# Reshaping a minibinder against an SseB N-terminal domain

Our starting design is an 88-residue minibinder that lays three strands against its target, an SseB N-terminal domain-containing protein from Desulfuromonas. Every structure and binding outcome here comes from computation, not from an assay.

Target: MTELDQALADYIEDEQKQGAFYDLVLNTKFYIPVYDEDKENVGKKDIQKDDSIEPVILESEGNHYLMMFENEERLSGWAKEQVSFVVLPGFVIVQMTPEKLYWAMNMGTDYQKQFVPEEISWLKDVVQQNLDEQEGAGEE

Starting design: SEEIEEIIAELPEEISEHLRRILRRAFGEEDDDAIVIYIVKVDENSPGRFSRRVRRLLRRLQELLEKRGIVIVPYENILFVVVRRRRQ

Co-folded model of the target and the binder:
Amino acid sequence: MTELDQALADYIEDEQKQGAFYDLVLNTKFYIPVYDEDKENVGKKDIQKDDSIEPVILESEGNHYLMMFENEERLSGWAKEQVSFVVLPGFVIVQMTPEKLYWAMNMGTDYQKQFVPEEISWLKDVVQQNLDEQEGAGEE
Amino acid sequence: SEEIEEIIAELPEEISEHLRRILRRAFGEEDDDAIVIYIVKVDENSPGRFSRRVRRLLRRLQELLEKRGIVIVPYENILFVVVRRRRQ
Repeated sequence: MTELDQALADYIEDEQKQGAFYDLVLNTKFYIPVYDEDKENVGKKDIQKDDSIEPVILESEGNHYLMMFENEERLSGWAKEQVSFVVLPGFVIVQMTPEKLYWAMNMGTDYQKQFVPEEISWLKDVVQQNLDEQEGAGEE
Repeated sequence: SEEIEEIIAELPEEISEHLRRILRRAFGEEDDDAIVIYIVKVDENSPGRFSRRVRRLLRRLQELLEKRGIVIVPYENILFVVVRRRRQ
């Protein structure tokens, strides 16, 4: 059980804990599976060395889900094999998420959660407001 | 489009050159229906990586690109360019 798992469990039991949960989501580094043509060298991809990545997107009933996991063990457990991935913080992923895309976090665990586009849109607003406050506060 | 190029022309050359290449490719003949994240790296040794002026230009550019389903995100020494492509 991770700090994020506990925050999700607490939020489920007490709606007033949502702020703590979403703050952790934004500051968690997620393992995002990506397609990799090089099947011989699967593993963590270094974004400083690649010029593009293609995240795994799954479709269910017309909805598209970005898969994300808190650690490599959860990712590998879901995939049933070792796969290539990148590691990015939640606040970057939020900003990168196109409209109409869902998230599927920690699927296959007791702490899985799907995020709807409206929820992600709200998180985008939270991130943008934080960025605006930093700029407006006269950040050096 | 003219507005997009006007903004790109005001960006630092290392960013503008890469963006032009990526956007031409994004509007090209790609058949894949996928999400592709292009990675534009800038010099890690530059203090302030993205200046306030550059960030304002990128925000203006984002507003124009959003209508075309393209998202841009500056983070540390990287500019991410997120593109949806159709598979055929």

The binder's first strand pairs with a target loop, making backbone hydrogen bonds from I37 to target I53 and from I39 to target D51. The other two strands cover a largely nonpolar patch around target V92 and M96. Each variant is built on the best design so far, which we call the parent.

## V to T at position 36, R to A at position 49

Binder V36 grazes target S52 and I53, and R49 has no steady partner. Predicted effect on binding: essentially none. T36 also brushes target E54 and A49 stays clear, so both positions seem peripheral. We keep the parent.

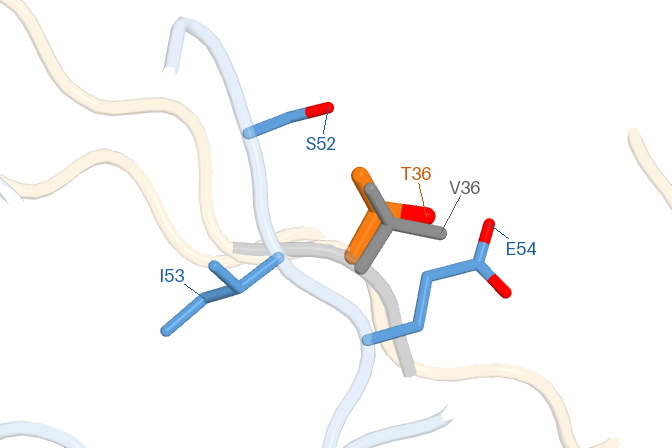
V to T at position 36 beside target S52, I53 and E54, with the old side chain gray, the new orange and target residues blue. These views use one predicted model apiece and draw its polar contacts as dashes; the description keeps to bonds found in a majority of the models.

## R to Y at position 52, R to Q at position 84

Binder R52 skims target E135, while R84 hydrogen-bonds to the backbone of target E99. After these changes, the binder is predicted to bind about as before. Y52 rests on target E135 and Q84 on P98, perhaps offsetting the lost bond. The parent stays.

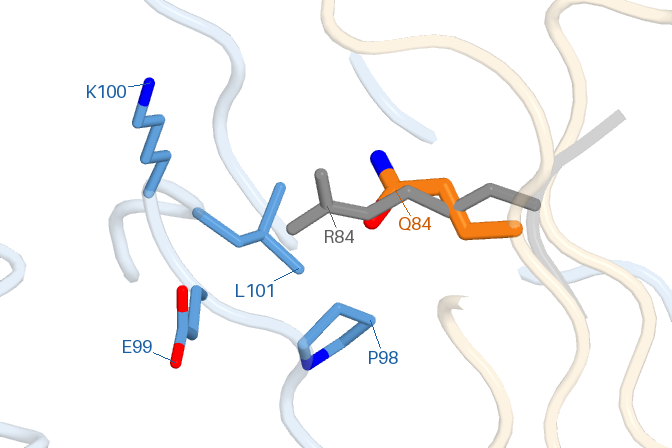
R to Q at position 84, with target P98 through L101.

## I to V at position 39, R to Q at position 52, F to Q at position 80

Binder I39 lies against target I47 and D50 through I53, R52 skims E135, and F80 covers I47, V92 and M96. This trio produces far looser predicted binding than the parent. No reliable pose emerges. Polar glutamine on a greasy patch is a plausible culprit, though we cannot separate the three changes.

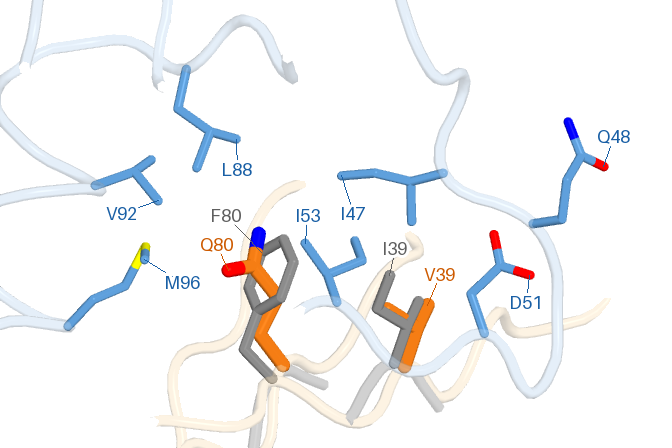
I to V at position 39 and F to Q at position 80, with target I47, I53, V92 and M96.

## I to N at position 37, I to E at position 39

These binder isoleucines pair with the target loop, and between them their side chains cover target I47, I53, P55 and M96. In the model, the variant performs far worse than the parent. Its placement is uncertain, probably because polar groups suit those nonpolar surfaces poorly.

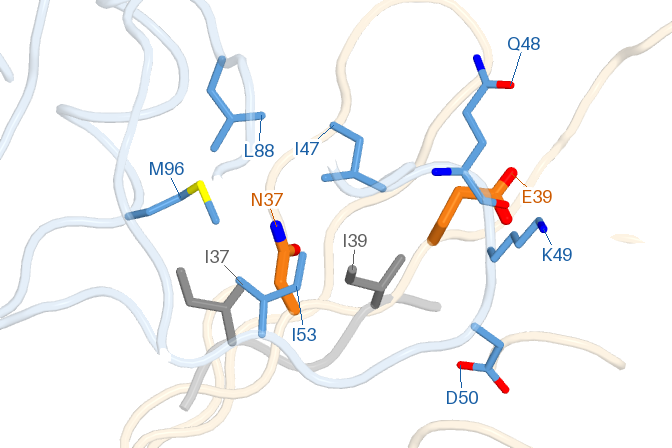
I to N at position 37 and I to E at position 39, with target I47, D50, I53 and M96.

## V to S at position 71, V to I at position 73

On the binder's second strand, V71 grazes target Q95 and M96, and V73 sits against both. If we make these changes, we expect worse binding. I73 keeps both partners, but S71 only brushes Q95, and binder I35 loses target L101. Serine may also support the strand less well than valine.

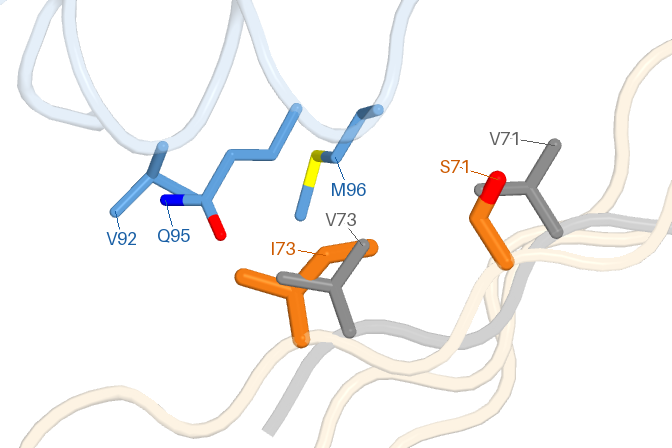
V to S at position 71 and V to I at position 73, with target V92, Q95 and M96.

## E to D at position 44, Y to P at position 75

Binder E44 hardly reaches target Q48, whereas Y75 lies across P89, F91 and V92. In silico, predicted affinity falls far below the parent's. The model finds no convincing pose. Proline is the likelier cause, since it removes both an aromatic ring and a strand's backbone hydrogen-bond donor.

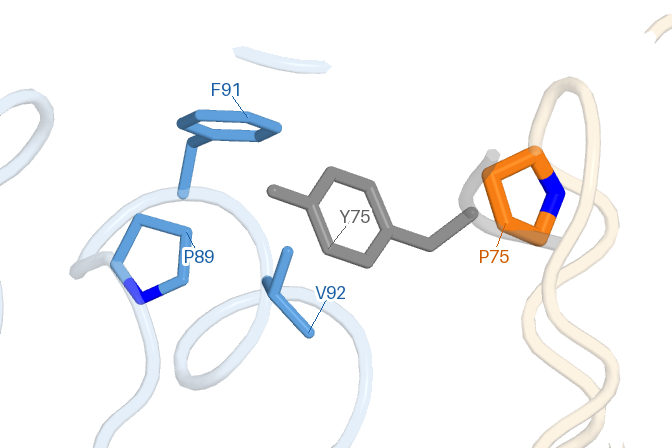
Y to P at position 75, laid onto the parent's pose, with target P89, F91 and V92.

## I to L at position 35, V to Q at position 36, I to F at position 37

Binder I35 touches target P55, I57, P98 and L101, V36 grazes the target loop, and I37 covers I53, P55 and M96. Predicted direction of binding: sharply downward. L35 loses target L101, but Q36 gains hydrogen bonds and F37 keeps every partner. The contacts alone do not explain so large a drop.

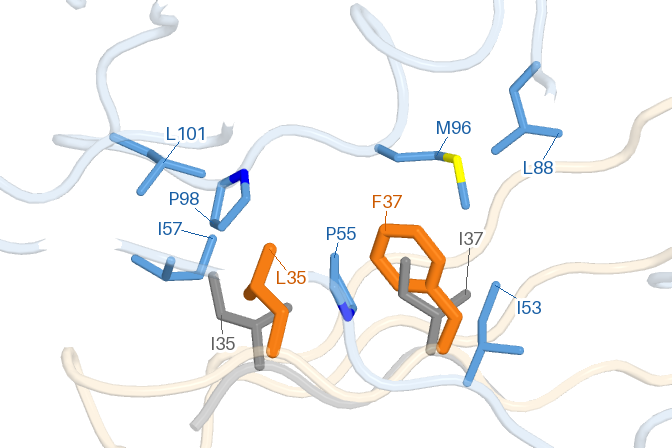
I to L at position 35 and I to F at position 37, with target I53, P55, M96 and L101.

## I to A at position 37, N to R at position 77

Binder I37 spans target I53, P55 and M96, and N77 hydrogen-bonds to Q48. After these changes, the binder is predicted to bind more loosely. A37 keeps its backbone pairing but reaches only I53, and R77 loses the bond to Q48. Alanine is probably too short to fill this space.

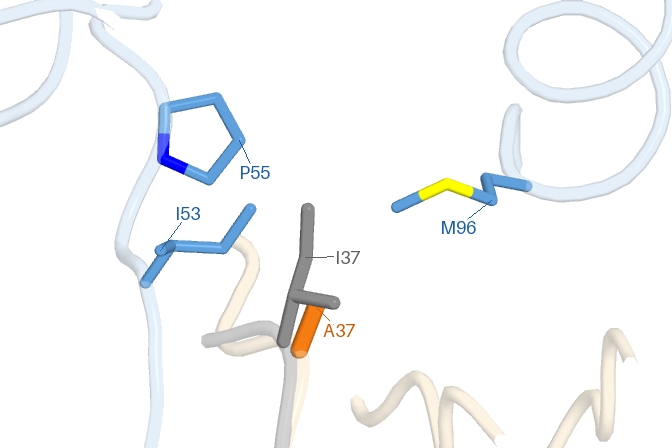
I to A at position 37, with target I53, P55 and M96.

## I to E at position 39, V to A at position 71

Binder I39 nestles between target I47 and the loop carrying D50 and D51, while V71 skims Q95 and M96. The pair produces much looser modelled binding than the parent. E39 holds on to I47 but loses the pairing with D51, and A71 only brushes Q95. The target's two aspartates may repel the glutamate.

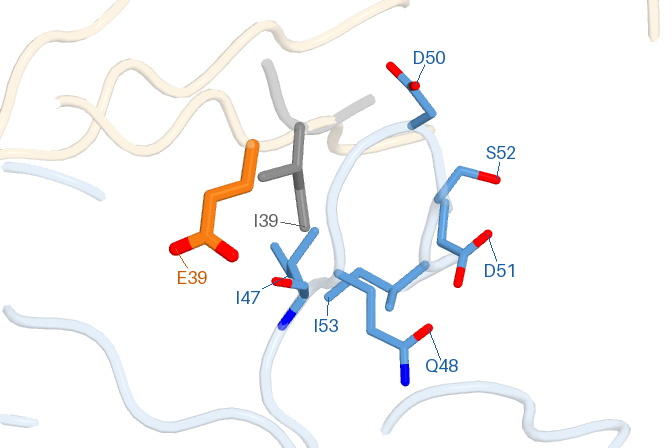
I to E at position 39, with target I47, D50, D51 and I53.

## I to T at position 39, Y to F at position 75

Binder I39 pairs with target D51, and Y75 covers P89, F91 and V92. The variant is predicted to perform on par with the parent, which we retain. T39, branched near the backbone like isoleucine, keeps the pairing and adds hydrogen bonds to the loop. F75 keeps all three partners, suggesting that the hydroxyl is dispensable.

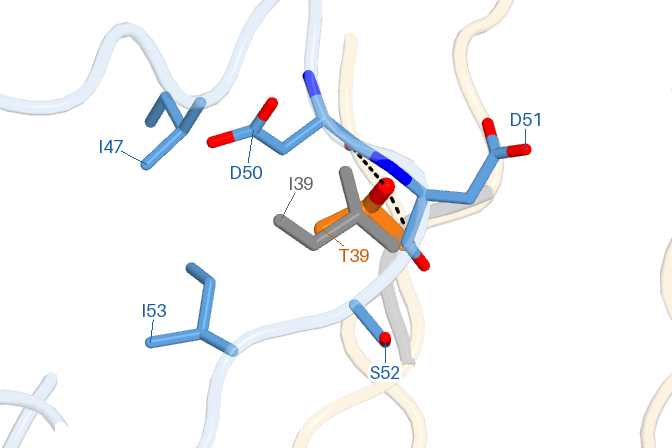
I to T at position 39, with target I47, D50 and D51.

## I to Y at position 78, F to A at position 80

On the binder's third strand, I78 touches target I47 and Q48, and F80 bridges I47, V92 and M96. With these changes, we expect far worse binding. The pose shifts, Y78 finds no steady partner, and A80 only grazes V92. The pairing with target D51 goes too, suggesting that this packing helps position the first strand.

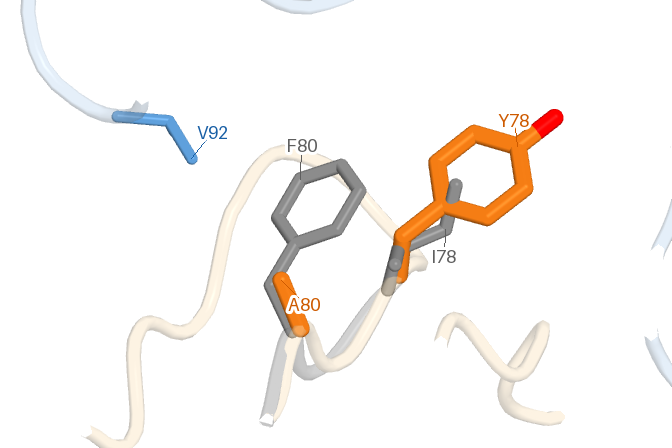
I to Y at position 78 and F to A at position 80, with the parent laid onto the new pose and target V92 drawn.

## I to R at position 39, R to Y at position 84

Binder I39 lies along the acidic target loop, and R84 bonds to the backbone of E99. Computed affinity declines relative to the parent. Yet R39 forms a salt bridge with target D51 and new hydrogen bonds, while Y84 meets M96 and P98. The cost of confining a long, charged side chain may outweigh these gains.

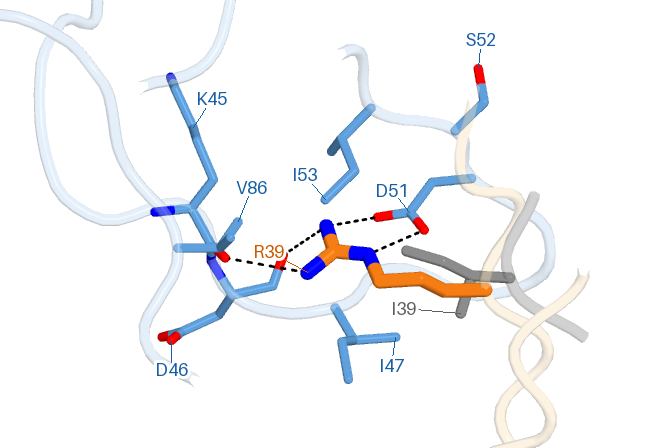
I to R at position 39, with target K45, D46, I47 and D51.

## I to A at position 39, E to K at position 44

Binder I39 contacts target I47 and D50 through I53, and E44 skims Q48. Predicted direction of binding: downward. K44 has no steady partner, and A39 keeps only I47, losing the backbone pairing. That pairing may need more side-chain support than alanine offers.

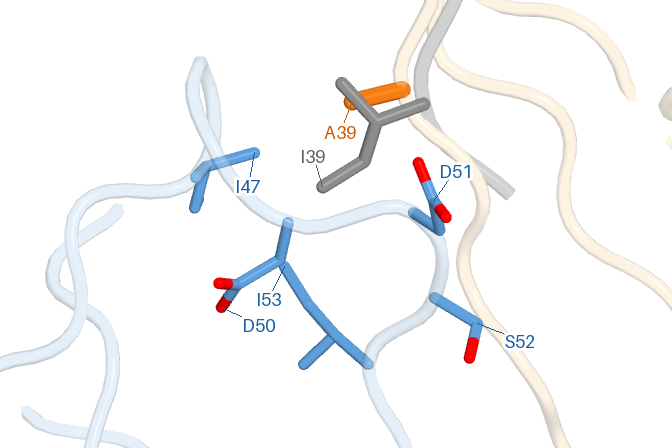
I to A at position 39, with target I47, D51 and I53.

## R to I at position 52, F to V at position 80

Binder R52 grazes target E135, and F80 covers I47, V92 and M96. After these changes, the binder is expected to bind far more loosely. I52 brushes target E139, V80 scarcely reaches L88 and V92, and the pairing with D51 disappears. Being nonpolar seems insufficient at position 80 without the ring's reach.

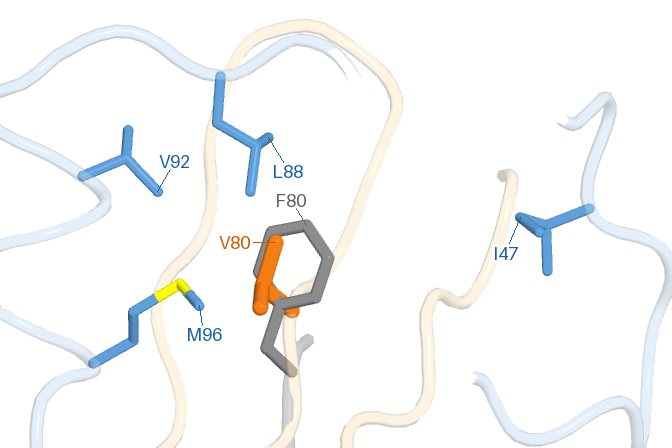
F to V at position 80, with target I47, L88, V92 and M96.

## I to V at position 35, I to L at position 37, K to L at position 41

Binder I35 and I37 cover the surface around target P55, while K41 touches Q48 and bonds to the backbone of D50. Together, the changes produce much looser predicted binding than the parent. V35 keeps only P98, L37 loses side-chain packing against I53, and L41 trades its partners for K49. Any of these losses could contribute.

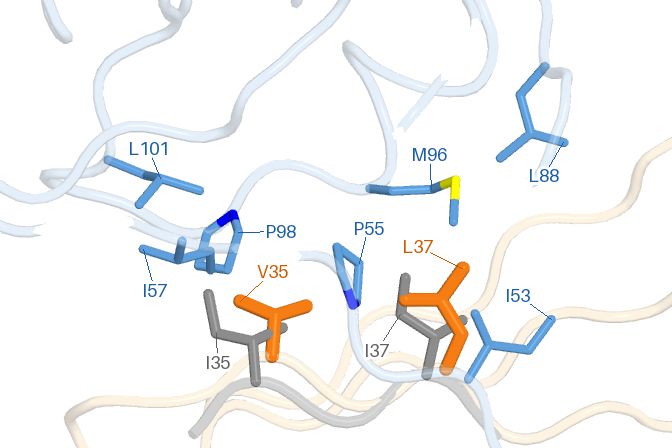
I to V at position 35 and I to L at position 37, with target I53, P55, M96 and P98.

## A to S at position 9, G to S at position 28, V to T at position 82

Binder A9 and G28 make no steady target contact, and V82 rests on target M96. In the model, the variant performs about as well as the parent, which stays. Neither serine engages the target. T82, shaped much like valine, bonds to the backbone of M96 and touches P98, apparently an even trade.

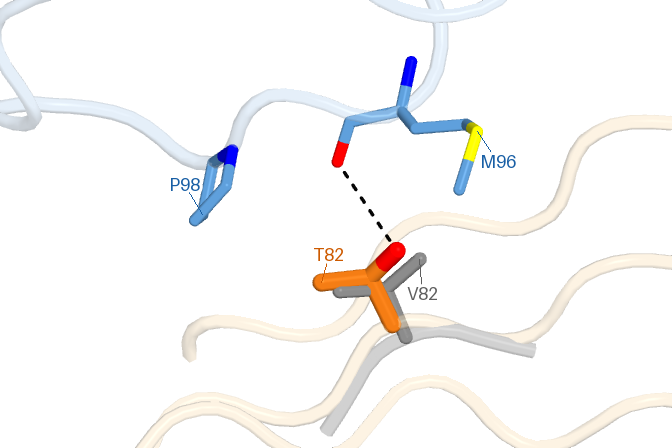
V to T at position 82, with target M96 and P98.

## I to V at position 39, E to R at position 63, R to W at position 84

Binder I39 lines the target loop, E63 has no steady partner, and R84 bonds to the backbone of target E99. If we make these changes, we expect better binding, so this becomes the parent. V39 preserves the pairing with D51, R63 stays clear, and W84 spreads across target H64, P98, K100 and L101. That broad ring is the likeliest source of the gain, though it is not tested alone.

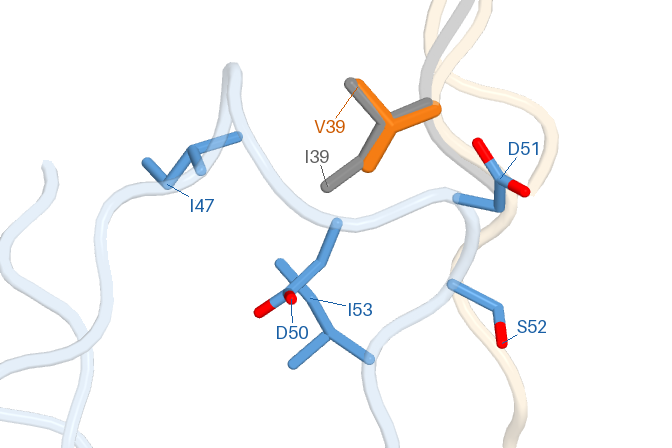
I to V at position 39, with target I47, D51 and I53.

## A to R at position 34, I to V at position 35

In the new parent, binder A34 grazes target E54, and I35 touches P55, I57 and L101. In silico, predicted affinity improves, and we carry both changes forward. R34 forms a salt bridge with E54, plausibly adding grip. V35 keeps P55 and I57, and giving up L101 may cost little now that binder W84 covers it.

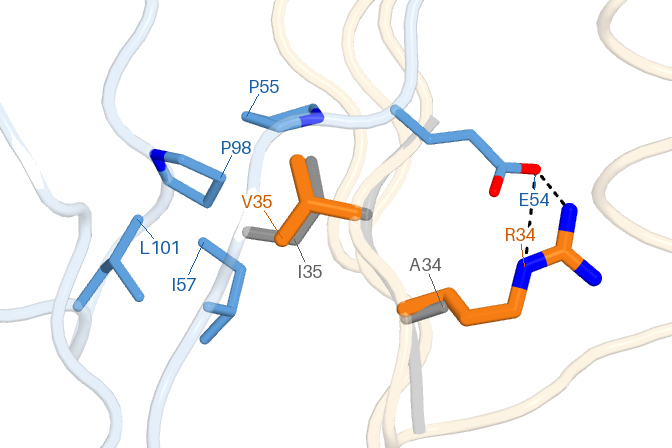
A to R at position 34 and I to V at position 35, with target E54, P55, I57 and L101.

## The final design

That last variant is the best overall, carrying binder R34, V35, V39, R63 and W84. It is predicted to bind far better than the starting design, with a confidently modelled interface.

Final design: SEEIEEIIAELPEEISEHLRRILRRAFGEEDDDRVVIYVVKVDENSPGRFSRRVRRLLRRLQRLLEKRGIVIVPYENILFVVVWRRRQ

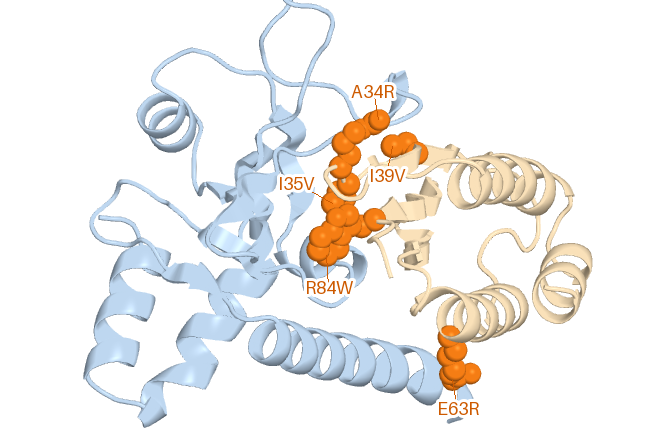
The final complex, with the target pale blue, the binder pale orange and side chains that differ from the start as orange spheres.

## What this target wants

Changes always come in groups here, so each preference is an inference. The predictions favor a first strand paired with target D51 and I53, with isoleucine at binder position 37 and a compact, branched residue at 39: valine, isoleucine or perhaps threonine. Every variant with alanine or a charge at 39, or any replacement at 37, fares worse.

Over the nonpolar patch, they favor phenylalanine at binder position 80, bridging target I47, V92 and M96, and an aromatic ring at 75, against F91 and V92. They disfavor smaller or polar residues at 80, proline at 75, and shrinking the valine at 71.

At the edges, they favor tryptophan at binder position 84, beside target P98 and L101, and arginine at 34, facing E54. Extra polar contacts elsewhere do not appear to make up for disturbing the central packing.